How can a small protein grip a helical surface where oily and charged side chains lie side by side? Covering nonpolar groups releases water and is generally favorable, but burying a charge is costly unless it finds a partner. That is the problem posed by our target, an Hpt domain-containing protein from Flammeovirgaceae.

Target sequence: MNLTSNITNFYYLSEFSENDIGFMREMVEVFIKETPRELQKLQFALSKRDWKTIGSIAHSLKTSVRLMGMKDLHMEIEELEISGKSEKDVKSIPERTEKIIKICEEAIAELKEKKKYL

The starting binder, a 74-residue minibinder: SENLTPEEKLEEEVKQFILNAEAYMMMVSYAVENVKEAKDGESKEAAKARLRKRIEYMIKKLSEQLEKIKELAG

Computed backbone of the complex, before any changes:
Amino acid sequence: MNLTSNITNFYYLSEFSENDIGFMREMVEVFIKETPRELQKLQFALSKRDWKTIGSIAHSLKTSVRLMGMKDLHMEIEELEISGKSEKDVKSIPERTEKIIKICEEAIAELKEKKKYL
Amino acid sequence: SENLTPEEKLEEEVKQFILNAEAYMMMVSYAVENVKEAKDGESKEAAKARLRKRIEYMIKKLSEQLEKIKELAG
Repeated sequence: MNLTSNITNFYYLSEFSENDIGFMREMVEVFIKETPRELQKLQFALSKRDWKTIGSIAHSLKTSVRLMGMKDLHMEIEELEISGKSEKDVKSIPERTEKIIKICEEAIAELKEKKKYL
Repeated sequence: SENLTPEEKLEEEVKQFILNAEAYMMMVSYAVENVKEAKDGESKEAAKARLRKRIEYMIKKLSEQLEKIKELAG
């Protein structure tokens, strides 16, 4: 039973910002605002089978998800970036992309709640 | 850790530097957008001050990491 989700954490962001709470809140708000736009671009590139663009978008997402403490997702995104930019293992790209989108959407919802406690 | 070879320690420190540099560049980019989006002089000056603070933070942290990399490379 998963009554709460905890796929994000602020440990990296806290170290990164030297505990500047205002800066941390701003970073979280940027993630919430910008990530949906990046996911839409990712979905569009997938519909066009534009593997290199998928790799480029993955590069941008990689930094954002690491800042929110999602190390496992960061590694998944890094693999997508490599596959997309090299155009290797392309048969796995659709499934990887959809998984990343789903987890990012869950992270956005989680962070909207967690930012209240910053 | 103490079990890492000198080459592995160097590789790990460079990896961390790259990750942090990418994070700071992203944050500086967003701070620049905030300056561009500010609607009045007071808001614009506040946004510029935040941009300046982020750049100073970046210089401090990345310089510390580069010094450590230089020592490990040496």

All structures and changes in binding here come from computation, not experiment. Every substitution is in the binder, and each variant is built on the running best and compared with it.

## Variant 1: two alanines

The starting design has no reliable docked arrangement. What do A23V and A31L, both in helix 1, do for it?

Result: The predicted effect is strongly positive, and this becomes the running best. In the complex that emerges, V23 nestles against target F16, T63, R66 and L67, while L31 meets target F23. Larger nonpolar side chains plausibly fill space that alanine cannot, though neither is tested alone.

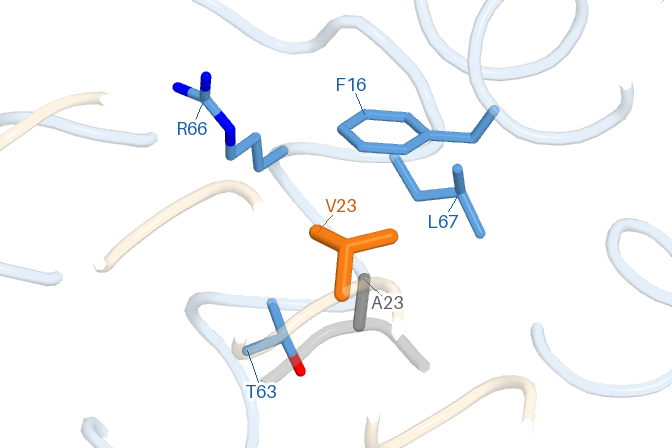
A23V beside target F16, T63, R66 and L67, with the old side chain gray, the new one orange and target residues blue. Here and below, any dashes link polar atoms that lie close in one sampled model; some don't hold up in repeat predictions, and the text doesn't count them.

## Variant 2: tyrosines and an arginine

What follows from Y24I and Y30F in helix 1, with R50V and Y57R in helix 2?

Result: The set is predicted to be highly deleterious and is dropped. No dependable pose remains. Binder Y24 and Y57 had covered target F16, while Y30 hydrogen-bonded to target E26 and R50 formed a salt bridge with it. Any of these losses could matter.

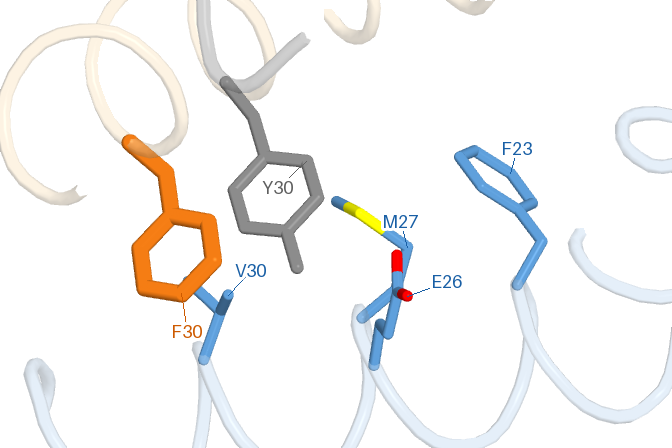
Y30F with target F23, E26, M27 and V30.

## Variant 3: across both helices

How does the binder take K15M, N20R and Y30M in helix 1, plus R54Q in helix 2?

Result: These are expected to hurt badly, and none is kept. The binder shifts. R20 gains a salt bridge to target E15, but M15 cannot pair with target E78, and Q54 loses the bridges to target E18 and D20. M30 touches only target E26, whereas tyrosine also covered the neighboring hydrophobic patch.

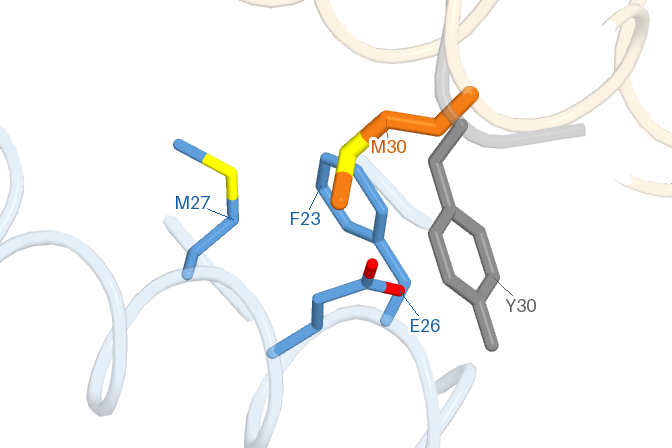
Y30M near target F23, E26 and M27, with the old binder overlaid on the new pose.

## Variant 4: histidine at 24

What happens when Y24H alone exchanges one ring for another?

Result: It is predicted to weaken binding greatly, so tyrosine stays. Histidine still lies against target F16, but binder K15 loses target E78, and V23 loses target R66 and L67. A smaller, more polar ring may seat the helix less well.

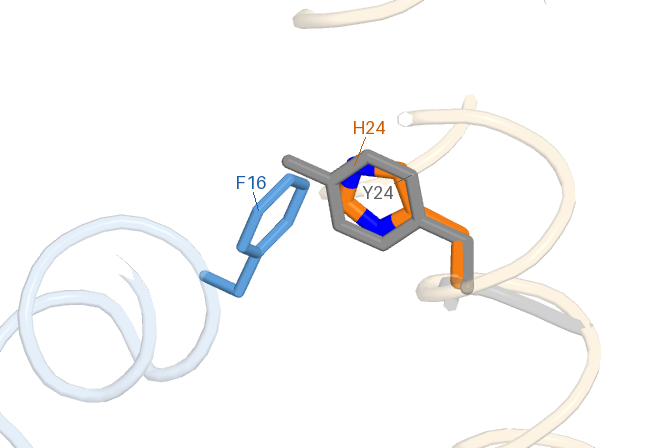
Y24H next to target F16.

## Variant 5: valine at 24

And Y24V, which is purely nonpolar?

Result: Again the predicted effect is strongly negative, and the variant is discarded. Valine reaches target F16, but binder N20 and V23 pick up target Y12 as V23 leaves F16 and R66, and the K15 bridge breaks. Merely touching F16 seems insufficient; tyrosine's size and shape may matter.

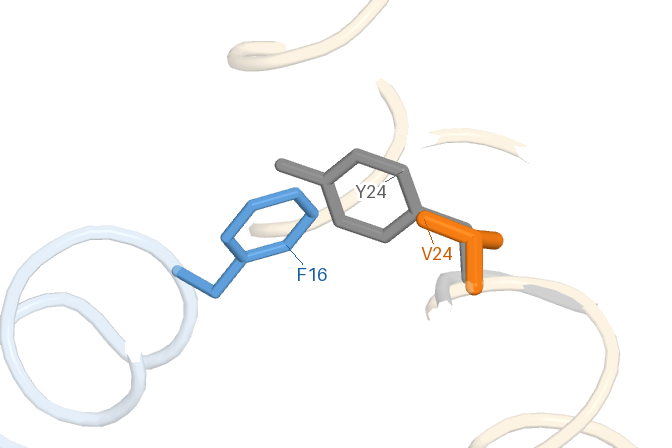
Y24V next to target F16.

## Variant 6: along helix 1

What about K15R, L19I, E22Y and M27R together?

Result: This combination is expected to hurt severely and is set aside. Its placement becomes uncertain. Binder M27 had sat among target F16, F23, M27 and L67, so a charge in those oily surroundings is a likely culprit, though not an isolated one.

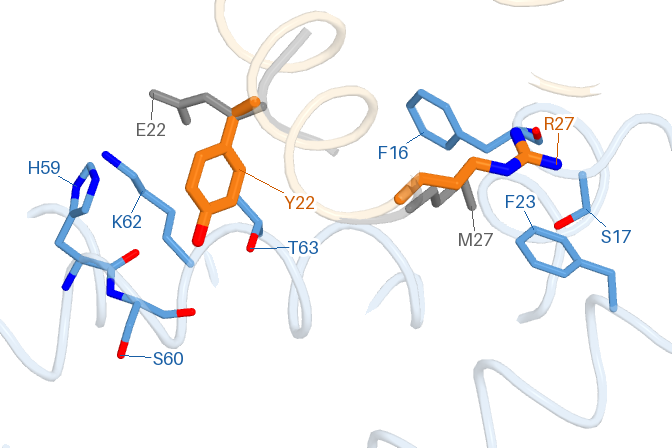
M27R and E22Y overlaid on the earlier pose, near target F16, F23, H59 and T63.

## Variant 7: positions 30 and 31

How do Y30F and L31D fare in helix 1?

Result: The pair is predicted to be very deleterious, leaving the running best unchanged. No convincing complex forms. Phenylalanine lacks the hydroxyl for bonding to target E26, and aspartate puts a charge where leucine met target F23. Either could be responsible.

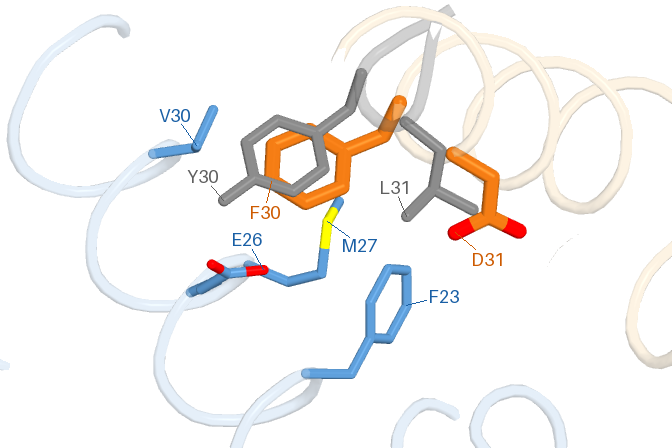
Y30F and L31D with target F23, E26, M27 and V30.

## Variant 8: arginine at 30

What does Y30R do on its own?

Result: Binding is predicted to weaken sharply, so Y30 remains. Arginine preserves the packing on target F23, M27 and V30 and makes a salt bridge with E26. However, binder R50 gives up target E26 for D20. The new bridge may simply displace an old one, while a flexible cation covers the oily patch less well than a ring.

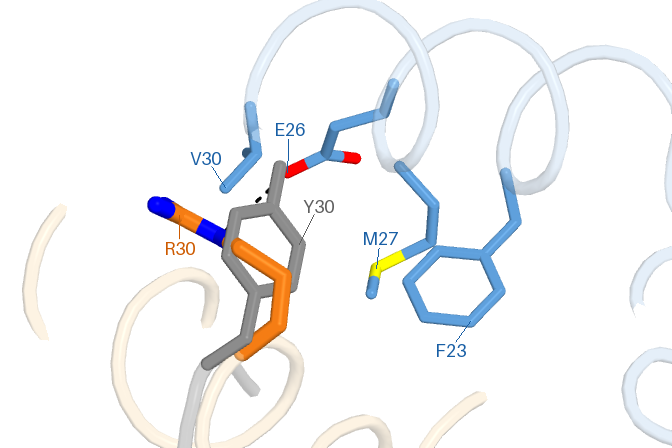
Y30R with target F23, E26, M27 and V30.

## Variant 9: similar chemistry, different shapes

Consider Y24W, M27F and L31V in helix 1, with R54K in helix 2. Which way does the prediction move?

Result: The predicted effect is heavily negative, and all are rejected. The binder no longer docks reliably. The original helix 1 residues fitted around target F16 and F23, so shape may count as much as chemical class, but the cause is unresolved.

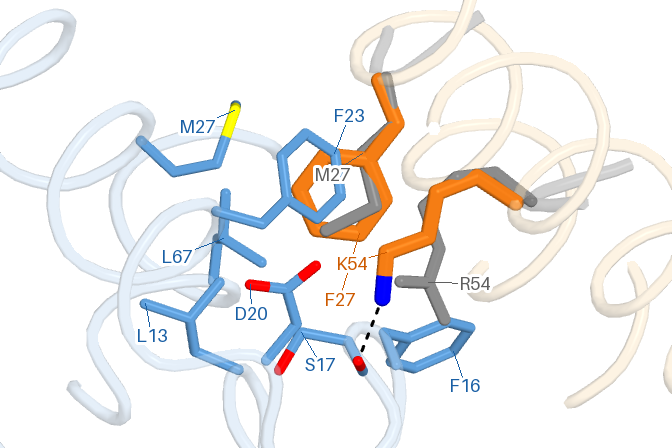
M27F and R54K with target L13, F16, S17, D20, F23, M27 and L67.

## Variant 10: tyrosine at 50

What is the effect of R50Y in helix 2?

Result: It is expected to hurt substantially, and arginine is retained. The salt bridge to target E26 gives way to a hydrogen bond with D20. Binder K61 gains target E15, but K15 and N20 lose partners. This acidic edge appears to favor a cation at binder position 50.

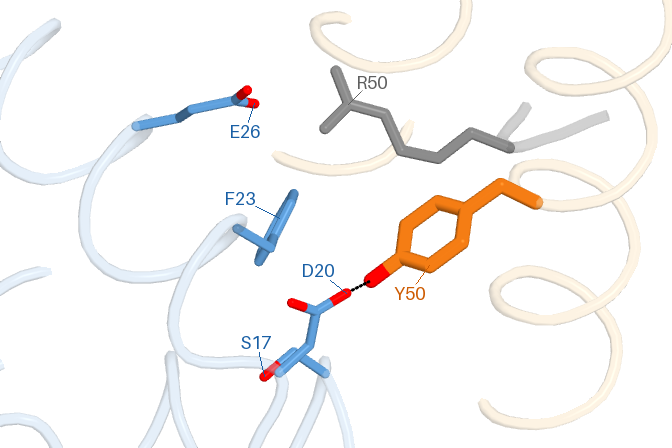
R50Y with target S17, D20, F23 and E26.

## Variant 11: glycine at 54

What if R54G removes a helix 2 side chain altogether?

Result: The substitution is predicted to be beneficial and enters the running best. Arginine had bridged target E18 and D20 and touched S17 and F23; glycine only grazes F16. Meanwhile binder N20, V23 and Y24 gain target Y12, as Q16 and N20 lose hydrogen bonds to target R66. Removing bulk may let the helices settle differently, although the contacts alone do not explain the gain.

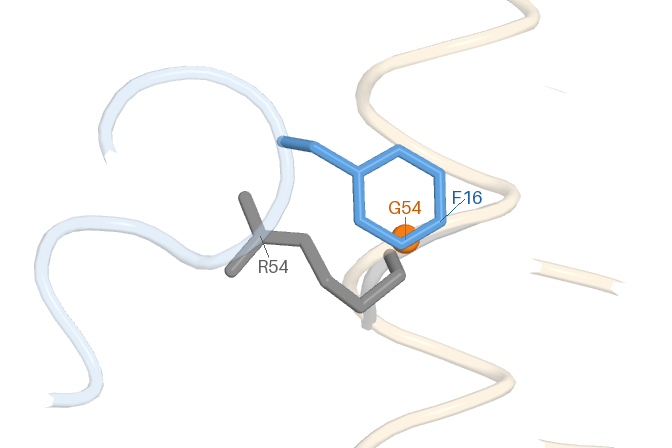
R54G near target F16, with the old binder overlaid on the new pose.

## Variant 12: aspartate at 22

Does shortening an acid in helix 1, E22D, matter?

Result: The change is predicted to be neutral and is not adopted. Both side chains just brush target T63, so there is probably little to gain or lose.

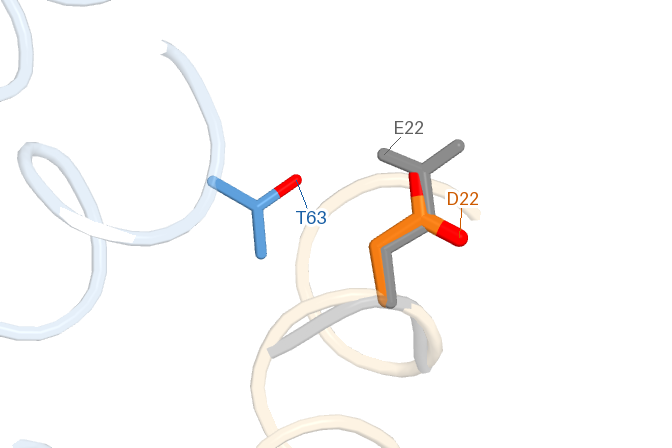
E22D beside target T63.

## Variant 13: helix 1 and the loop

What happens when E22D joins Q16D and M26F in helix 1 and D40T in the loop?

Result: The predicted effect is negative, so the running best stands. D16 gains a salt bridge with target R66, but F26 lacks methionine's contact with target S64, and binder M27 loses target L13. Positions 22 and 40 make little or no contact. The new bridge does not guarantee a net gain.

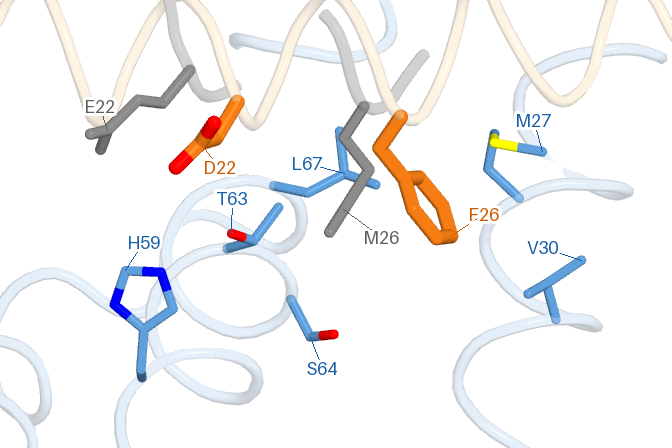
M26F and E22D with target M27, V30, H59, T63, S64 and L67.

## Variant 14: phenylalanine at 26

What does M26F contribute by itself?

Result: Predicted binding is essentially unchanged, and methionine stays. The ring keeps target T63 and L67 and trades S64 for M27. Since E22D is also neutral alone, the previous setback presumably involves Q16D, D40T or the combination.

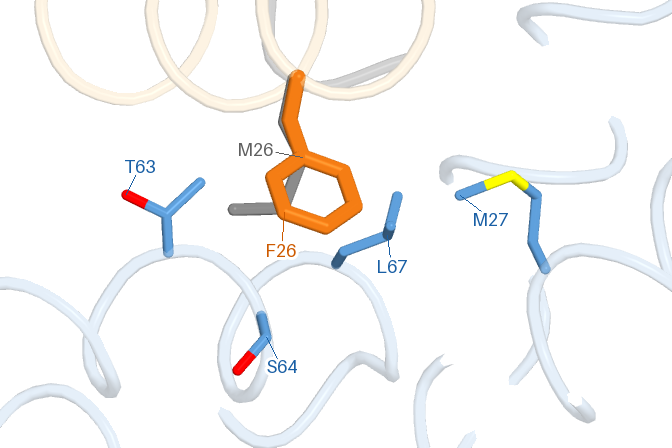
M26F with target M27, T63, S64 and L67.

## Variant 15: basic side chains

How does the target receive Y24R, M27K and Y30H in helix 1, with Y57R in helix 2?

Result: They are predicted to weaken binding drastically and go no further. No pose can be trusted. All the replaced residues had covered target F16 or F23, and despite the nearby acids, those rings probably make poor homes for such polar groups.

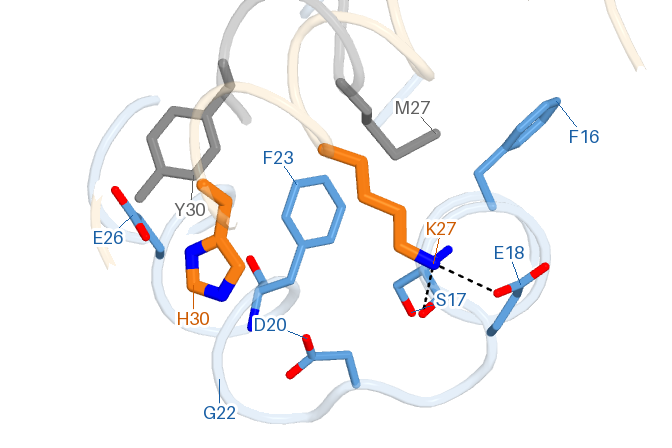
M27K and Y30H with target F16, S17, E18, D20, G22, F23 and E26.

## Variant 16: redistributing bulk

What comes of L19F, E22I and Y30A in helix 1, plus K53R in helix 2?

Result: The set is expected to hurt considerably and is abandoned. Docking is again uncertain. Alanine cannot replace tyrosine's reach across target F23, M27 and V30, though changing L19, which lay on target R66 and H74, may also contribute.

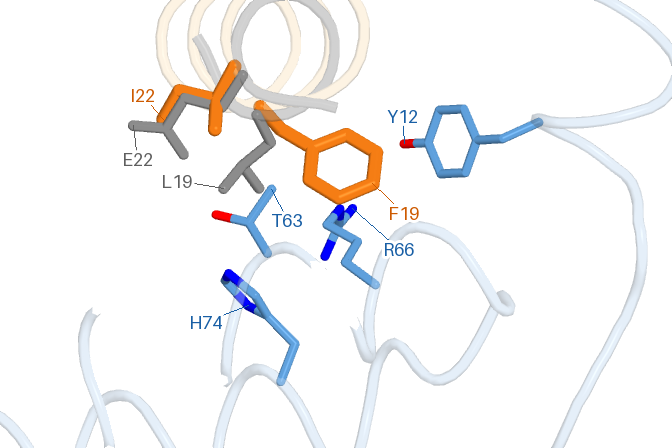
L19F and E22I overlaid on the earlier pose, near target Y12, T63, R66 and H74.

## Variant 17: positions 24 and 30

What do Y24S and Y30R do in the G54 background?

Result: They are predicted to be strongly deleterious, so both tyrosines remain. The binder moves: S24 scarcely reaches target F16, and R30 leaves target F23 and E26 for E34 and S64. Binder V28 and L31 also lose F16, suggesting that the tyrosines help position their neighbors.

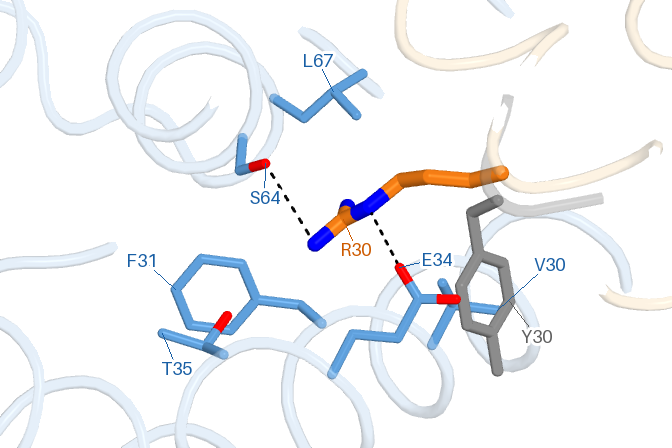
Y30R near target V30, F31, E34 and S64, with the old binder overlaid on the new pose.

## Variant 18: acids and smaller side chains

What follows from Q16E, I18S and L19D in helix 1, with L66A in helix 2?

Result: Together they are predicted to strengthen binding and are carried forward. Where glutamine only skimmed target R66, E16 bridges R66 and K71. D19 gives up leucine's contact with target H74 but also pairs with R66, despite lying near the like-charged target E78. Binder S18 and A66 make no lasting contact. Charge matching is a plausible explanation, but no substitution is isolated.

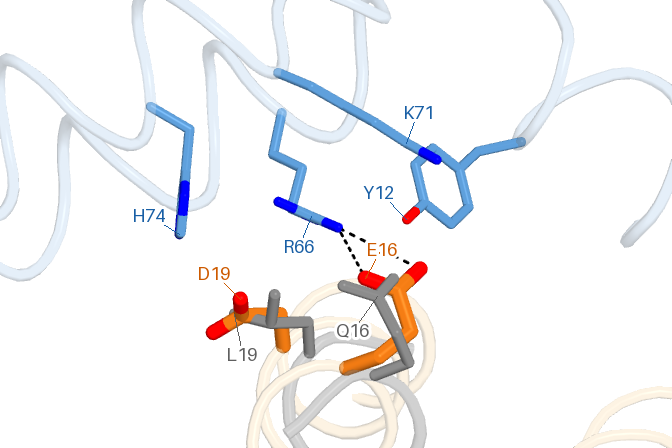
L19D and Q16E with target Y12, R66, K71 and H74.

## What this target wants

The best design overall is variant 18, with a confidently modelled interface and far better predicted binding than the start: SENLTPEEKLEEEVKEFSDNAEVYMMMVSYLVENVKEAKDGESKEAAKARLRKGIEYMIKKLSEQAEKIKELAG

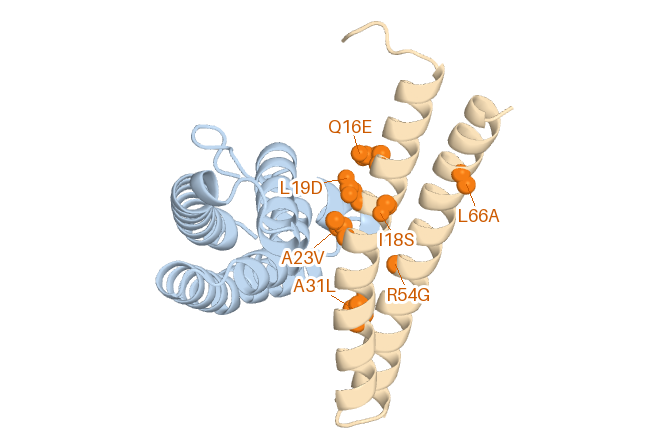
The final complex, with the target pale blue, the binder pale orange and side chains that differ from the start as orange spheres.

The predictions favor a closely fitted nonpolar face on helix 1. Binder V23, Y24, M26, M27, V28 and L31 collectively cover target Y12, L13, F16, F23 and L67, with Y57 joining from helix 2. Tyrosine is preferred at binder positions 24 and 30, the latter combining hydrophobic packing with a hydrogen bond to target E26. Position 26 accepts phenylalanine, and position 22 either acid.

Around this core, the predictions favor complementary charges: binder R50 against target D20 and E26, K15 against target E78, and, less certainly, E16 and D19 toward target R66. Glycine is favored over arginine at binder position 54. Avoid shrinking the core tyrosines, placing charges on the oily patch, or assuming that an extra salt bridge must improve predicted binding.